Scientist: One asparagine on this bacterial Sel1 repeat family protein is met by hydrogen bonds from both CDR1 and CDR2 of a nanobody.

The target is MKYLTLLLLLLSSQTLLANQCVDLMEKEDFYKASEVCQTMANKGEKNAQFSLAVLYYQGSGMMSDMGQANKWMRKAALQNHNQAQYNLGIMIANGQGSNVDLVEAYAWLKISADNGYSPAKDSVRQLGEELSSGEKKQADEMIKSLKKKLKIK

The starting nanobody is QVQLQESGGGLVQPGGSLRLSCAASGSIFNRLDMGWYRQAPGKQREQVATILGSGITLYADSVKGRFTISRDNAKNTVYLQMNSLKPEDTAVYYCNAVPGISIRGPEDSWGQGTQVTVSS

The two are predicted to dock like this:
Amino acid sequence: MKYLTLLLLLLSSQTLLANQCVDLMEKEDFYKASEVCQTMANKGEKNAQFSLAVLYYQGSGMMSDMGQANKWMRKAALQNHNQAQYNLGIMIANGQGSNVDLVEAYAWLKISADNGYSPAKDSVRQLGEELSSGEKKQADEMIKSLKKKLKIK
Amino acid sequence: QVQLQESGGGLVQPGGSLRLSCAASGSIFNRLDMGWYRQAPGKQREQVATILGSGITLYADSVKGRFTISRDNAKNTVYLQMNSLKPEDTAVYYCNAVPGISIRGPEDSWGQGTQVTVSS
């Protein structure tokens, strides 16, 4: 009983810390957000990984770093965070923290749209009109592989 | 927020040309994805051309080979050169900018629009 109660209190504290990252981002307390979000992102919390990527992208509460922004955005995207999937696609299409790769950009944008993030739909259409049939085939194979990794249909 | 001002619309005969301009002010211009959308009466707004912060250009199939999007970062201005205009190109043309990544998602900025009329 004592150890079960302590375990529940510890789980509550970690949930509170994860919520604090998002709350600090919404309040624009970027110095504190950078500290709390870094801690929770390192523990694997996907909303904190997304928030940390945004902080690095903007240079909010820290120096801007596109390499770190891309890294953390990718970690969140691989945890099926649909907004992170969208933004990773945009970053890759723009060469932000990576080389430009329109096939991979399209793949992430499509996964984000299929994952219910409707802002990705127009990006999928626009980029799809620029891809060759061979590039679309490559993207479809990448989408299939990524969806298996994400354990989604 | 980015404020956008379009100019260069007008009346033109089929086969003619126009050049639209969109001056951006406010936030930093470089690294923004910018573009042109159009809306004809009774139709949905549709994408025409997009230029990414990387410089990559994307076009709707209906305008490929006729329209060219470009940007001048020193002037914070995006251009749409429209050649071989057809009556089907008649619409209000809107400049669009996607500000940088934020936790709130894309908060696009829109100009007020400029009328392009291609009269037969």

Colleague: That asparagine is the target's N94, numbering sequentially along each chain rather than by an antibody scheme. Every structure and binding change here is a computed prediction, not an observation. Each step mutates the reference, the best nanobody so far.

Scientist: The nanobody's G53, in CDR2, hydrogen-bonds to N94 through its backbone. Is G53→V likely to harm binding?

Colleague: No, it is likely beneficial, and this becomes the reference. V53 keeps the backbone bond, and neighbouring S54 gains another hydrogen bond to N94. Valine may steady the loop by restricting its backbone.

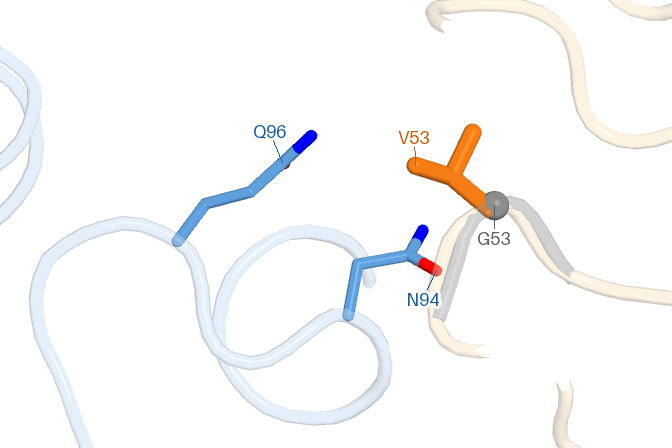
G53→V near target N94 and Q96, with the old side chain gray, the new one orange and target residues blue. Only one of the repeated predictions is pictured each time, with dashes for its possible hydrogen bonds; only those that persist from model to model count as bonds in the text.

Scientist: I103 in CDR3 rests against the target's M25, E26, F50 and V54, and its backbone bonds to Q83. Imagine a version differing only by I103→P. How would its affinity compare?

Colleague: Predicted affinity is far lower, with no reliable bound structure. Proline has no backbone NH and less reach, so it probably suits this largely hydrophobic patch poorly.

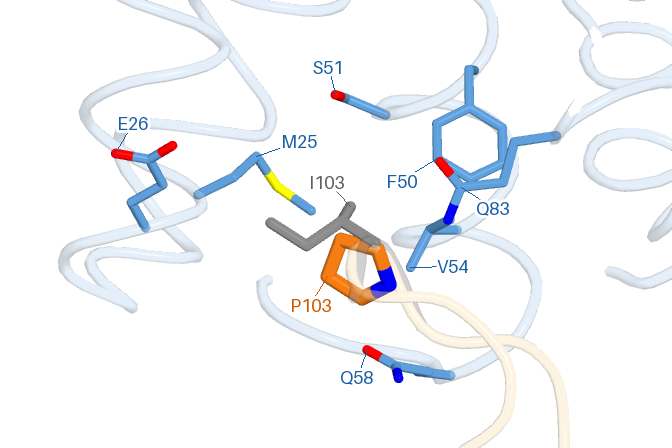
I103→P with target M25, E26, F50, V54 and Q83.

Scientist: D33 in CDR1 hydrogen-bonds to the target's N94. Would D33→I strengthen the grip?

Colleague: No, the predicted grip is much weaker, and the docking becomes uncertain. Isoleucine's side chain cannot hydrogen-bond, which may leave the N94 amide short of a partner.

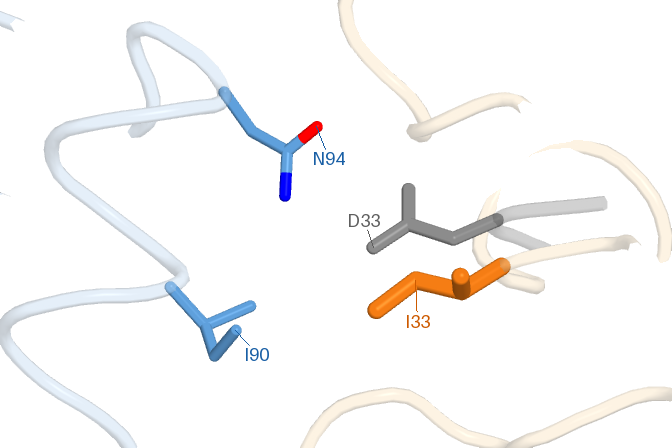
D33→I with target I90 and N94.

Scientist: Summarise the consequence of D33→W, replacing that same partner of N94.

Colleague: Sharply reduced binding is predicted, again without a dependable complex. Tryptophan is bulky and, like isoleucine, lacks an oxygen to accept a hydrogen bond. The position seems to want a small polar group.

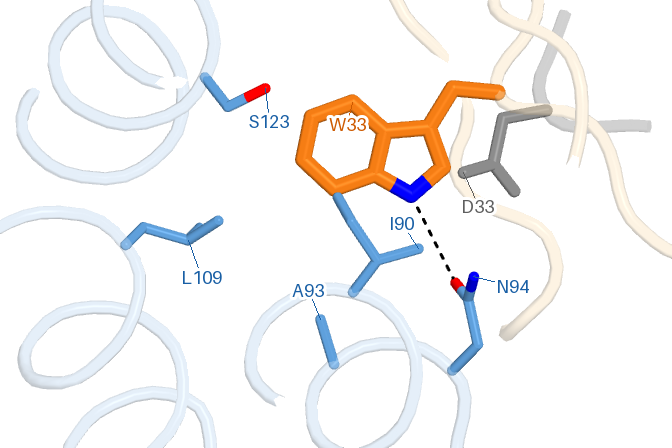
D33→W with target I90, A93 and N94.

Scientist: The nanobody's S54 lies against N94 and hydrogen-bonds both to it and to the target's A93 backbone. Is S54→N likely to be harmful?

Colleague: Yes, likely very harmful, and no convincing binding mode emerges. Asparagine is polar too, but its longer side chain may not fit where serine's hydroxyl does.

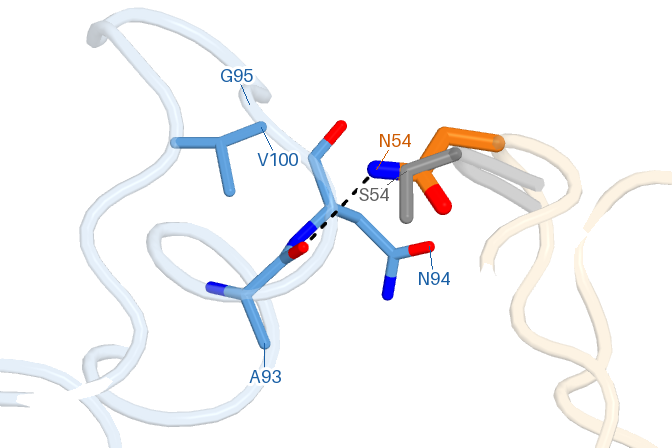
S54→N with target A93, N94, G95 and V100.

Scientist: L58 in CDR2 leans on the target's Q126 and E130. How would affinity compare with L58→T?

Colleague: It is expected to be far lower, with the nanobody's placement unresolved. Those target residues have polar tips but nonpolar stems, which leucine can cover and the shorter threonine probably cannot.

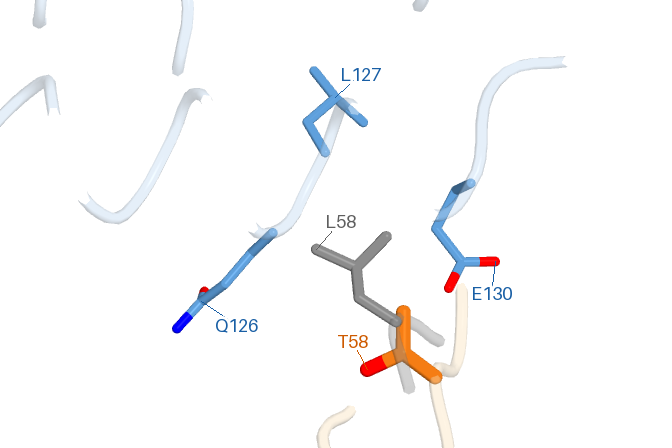
L58→T with target Q126, L127 and E130.

Scientist: P106 in CDR3 sits against the target's Y86 and P119. Would P106→S tighten the hold?

Colleague: No, the modelled hold is much weaker, and no trustworthy pose remains. Serine gives up a nonpolar ring that nestles against other rings, and may also loosen the loop.

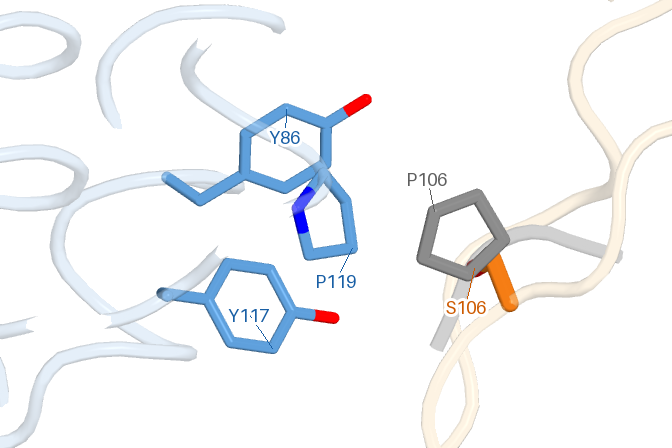
P106→S with target Y86, Y117 and P119.

Scientist: Back to the leucine on the target's Q126 and E130. What is the consequence of L58→N?

Colleague: Greatly reduced binding is predicted, with the complex left uncertain. Asparagine is near leucine in shape, so together with threonine it suggests that nonpolar character matters here.

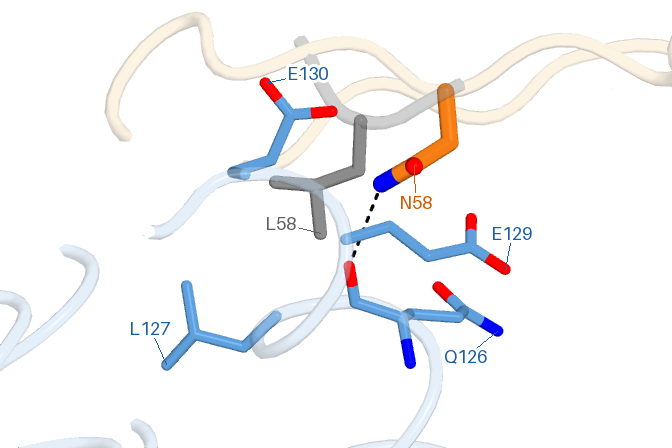
L58→N with target Q126, L127, E129 and E130.

Scientist: L52 in CDR2 touches the target's A93. Is L52→Y likely to hurt?

Colleague: Yes, likely a great deal. Tyrosine contacts both A93 and N94, but the nanobody's S54 loses a hydrogen bond to N94. The larger ring may disturb that polar network.

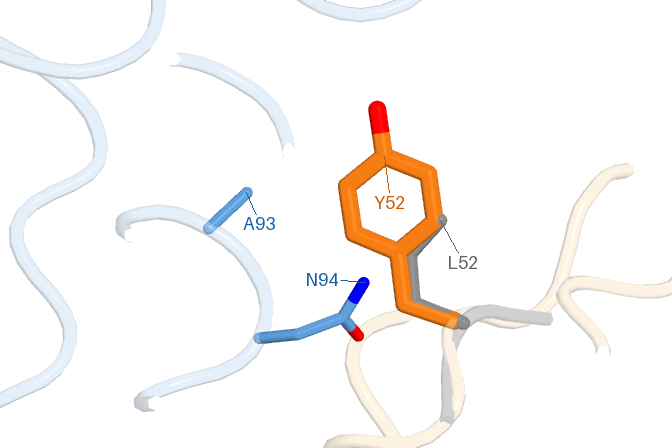
L52→Y with target A93 and N94.

Scientist: In the reference, R31 of CDR1 hydrogen-bonds to the backbone of the target's Y57. Imagine R31→Y.

Colleague: Computed affinity falls far below the reference, and the pose is unreliable. Tyrosine may be unable to reach that backbone as flexible arginine does, though this contact alone hardly explains so large a drop.

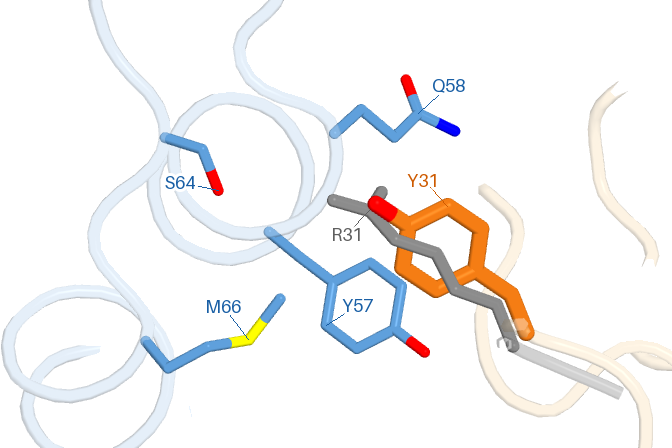
R31→Y with target Y57, Q58, S64 and M66.

Scientist: Would L52→V, at the contact with the target's A93, strengthen the grip?

Colleague: No, it is predicted to weaken it greatly, leaving no clear docking. Valine is hydrophobic but may fall short of A93. With tyrosine also faring poorly, size and shape seem important.

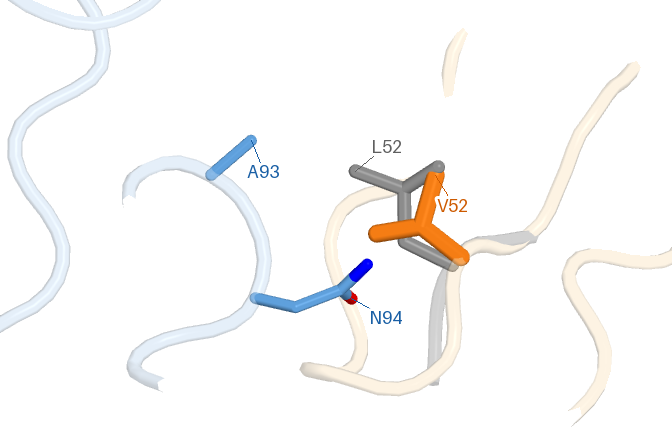
L52→V laid onto the reference's pose, with target A93 and N94.

Scientist: G100 in CDR3 only grazes the target's Y57. Summarise G100→P.

Colleague: Enhanced binding is predicted, so this becomes the reference, carrying V53 and P100. Proline now lies against Y57. Elsewhere, the nanobody's D61 gains contact with target E129, while its I101 loses contact with target M73. The ring probably helps by meeting the tyrosine and stiffening CDR3.

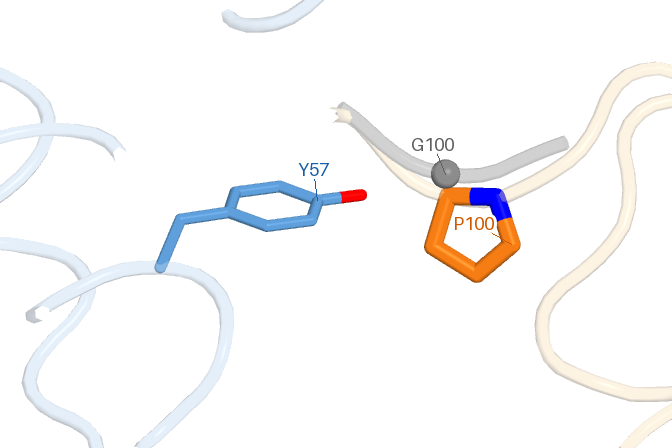
G100→P with target Y57.

Scientist: The nanobody's T50 hydrogen-bonds to the target's Q126. Is T50→H likely to be harmful?

Colleague: Yes, likely very harmful. Histidine keeps the bond and presses against Q126, as does the nanobody's L58, while its Q47 gains a bond to target E129. But its Y37 loses the bond to target D122, and P100 comes off Y57. The larger side chain may shift the whole nanobody.

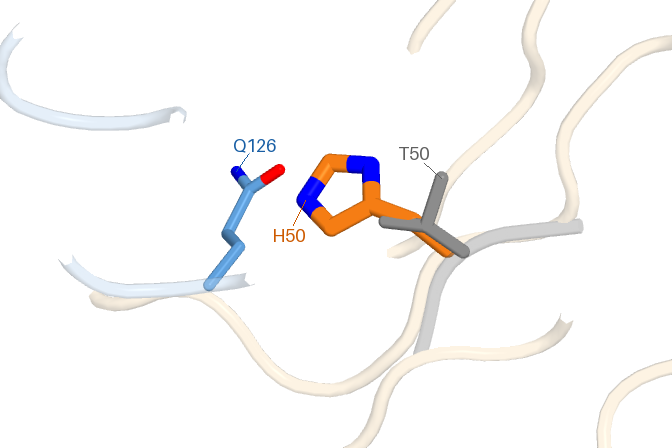
T50→H with target Q126.

Scientist: I101 in CDR3 contacts the target's Y57, N87 and M91, with a backbone bond to Q58. How would I101→R compare?

Colleague: Much lower predicted affinity, and no credible bound arrangement. Arginine would probably bury a charge in an uncharged recess suited to a compact hydrophobe.

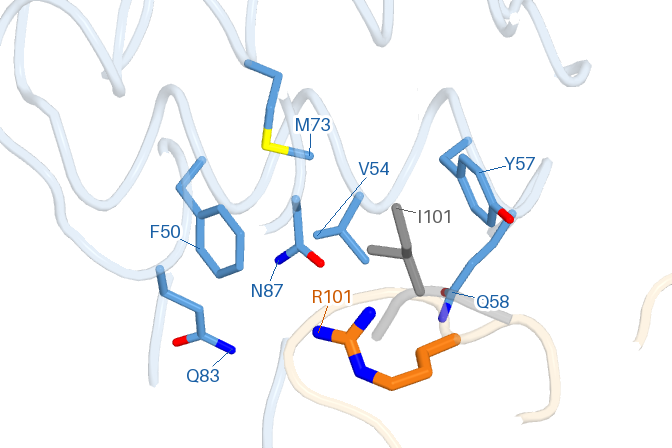
I101→R laid onto the reference's pose, with target V54, Y57, Q58, M73 and N87.

Scientist: Returning to the leucine against the target's A93, would L52→S improve the grip?

Colleague: No, the expected grip is far weaker, and the docking is doubtful. Serine is small and polar, so it probably leaves A93 uncovered. Leucine appears to fit better than either larger or smaller replacements.

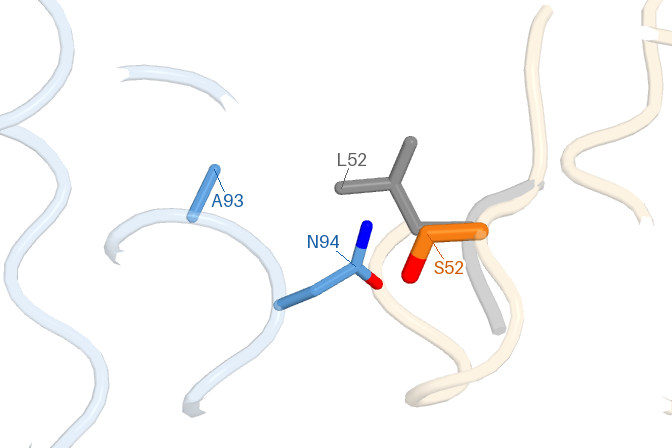
L52→S laid onto the reference's pose, with target A93 and N94.

Scientist: The nanobody's P100 rests on the target's Y57. What follows from P100→Y?

Colleague: Strongly reduced binding is predicted. Tyrosine touches Y57 and Q58 and bonds to the Q58 backbone. The nanobody's R31 and Q47 gain bonds to target Y57 and Q126, and its L58 moves from target L127 to Q126. However, S54 loses a bond to N94, and D61 loses contact with E129. Proline's compact rigidity may matter more than added contacts, since glycine also trails it.

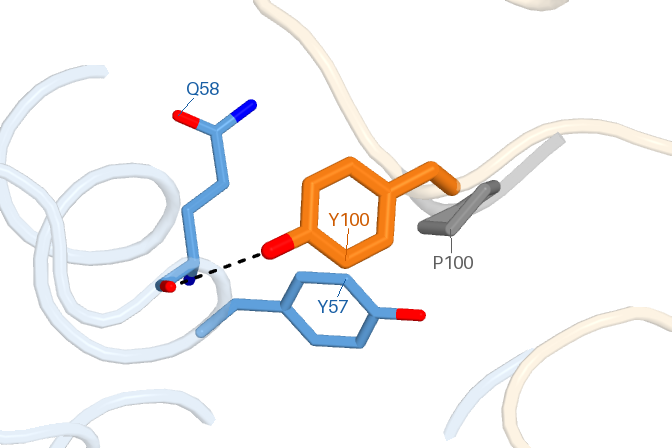
P100→Y with target Y57 and Q58.

Scientist: Is P106→I, at the contact with the target's Y86 and P119, likely to be harmful?

Colleague: Yes, likely severely, with no well-defined complex. Since both polar serine and hydrophobic isoleucine fare badly, proline's ring shape or backbone constraint is probably what counts.

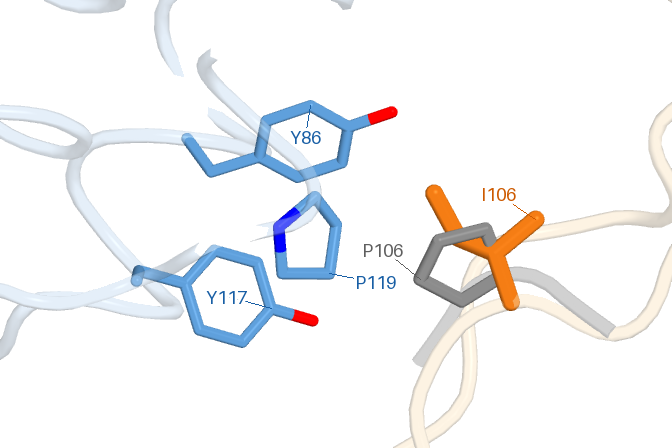
P106→I with target Y86, Y117 and P119.

Scientist: Which design is best overall?

Colleague: The one carrying G53→V and G100→P, which has a confidently modelled interface and is predicted to bind far better than the start.

Its sequence is QVQLQESGGGLVQPGGSLRLSCAASGSIFNRLDMGWYRQAPGKQREQVATILVSGITLYADSVKGRFTISRDNAKNTVYLQMNSLKPEDTAVYYCNAVPPISIRGPEDSWGQGTQVTVSS

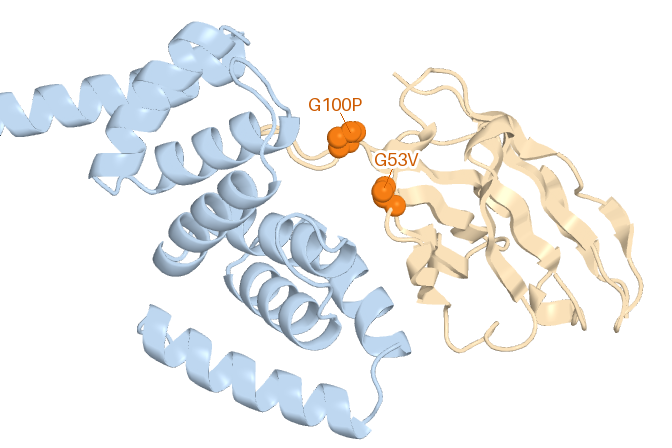
The final complex, with the target pale blue, the nanobody pale orange and side chains differing from the start as orange spheres.

Scientist: So what does this target want from a binder?

Colleague: Around the target's A93 and N94, the predictions favor small hydrogen-bonding side chains, D33 and S54, supported by L52 and V53. In CDR3 they favor compact hydrophobes: I101 against target Y57, N87 and M91, and I103 against M25, F50 and V54. Prolines suit positions 100 and 106, facing the target's Y57 and Y86.

Along the target helix bearing Q126 and E130, they favor a small polar T50 and a nonpolar L58. The nanobody's Y37 bonds to target D122 and Q126, and its K64 and R104 form salt bridges with target E130 and E28, though those positions are untested.

The predictions argue against extra bulk near N94 or Q126, shorter or polar substitutes for the leucines, arginine at 101, proline at 103, tyrosine at 31 and replacing either CDR3 proline. They favor restraining the loops while preserving the existing hydrogen bonds over simply adding contacts.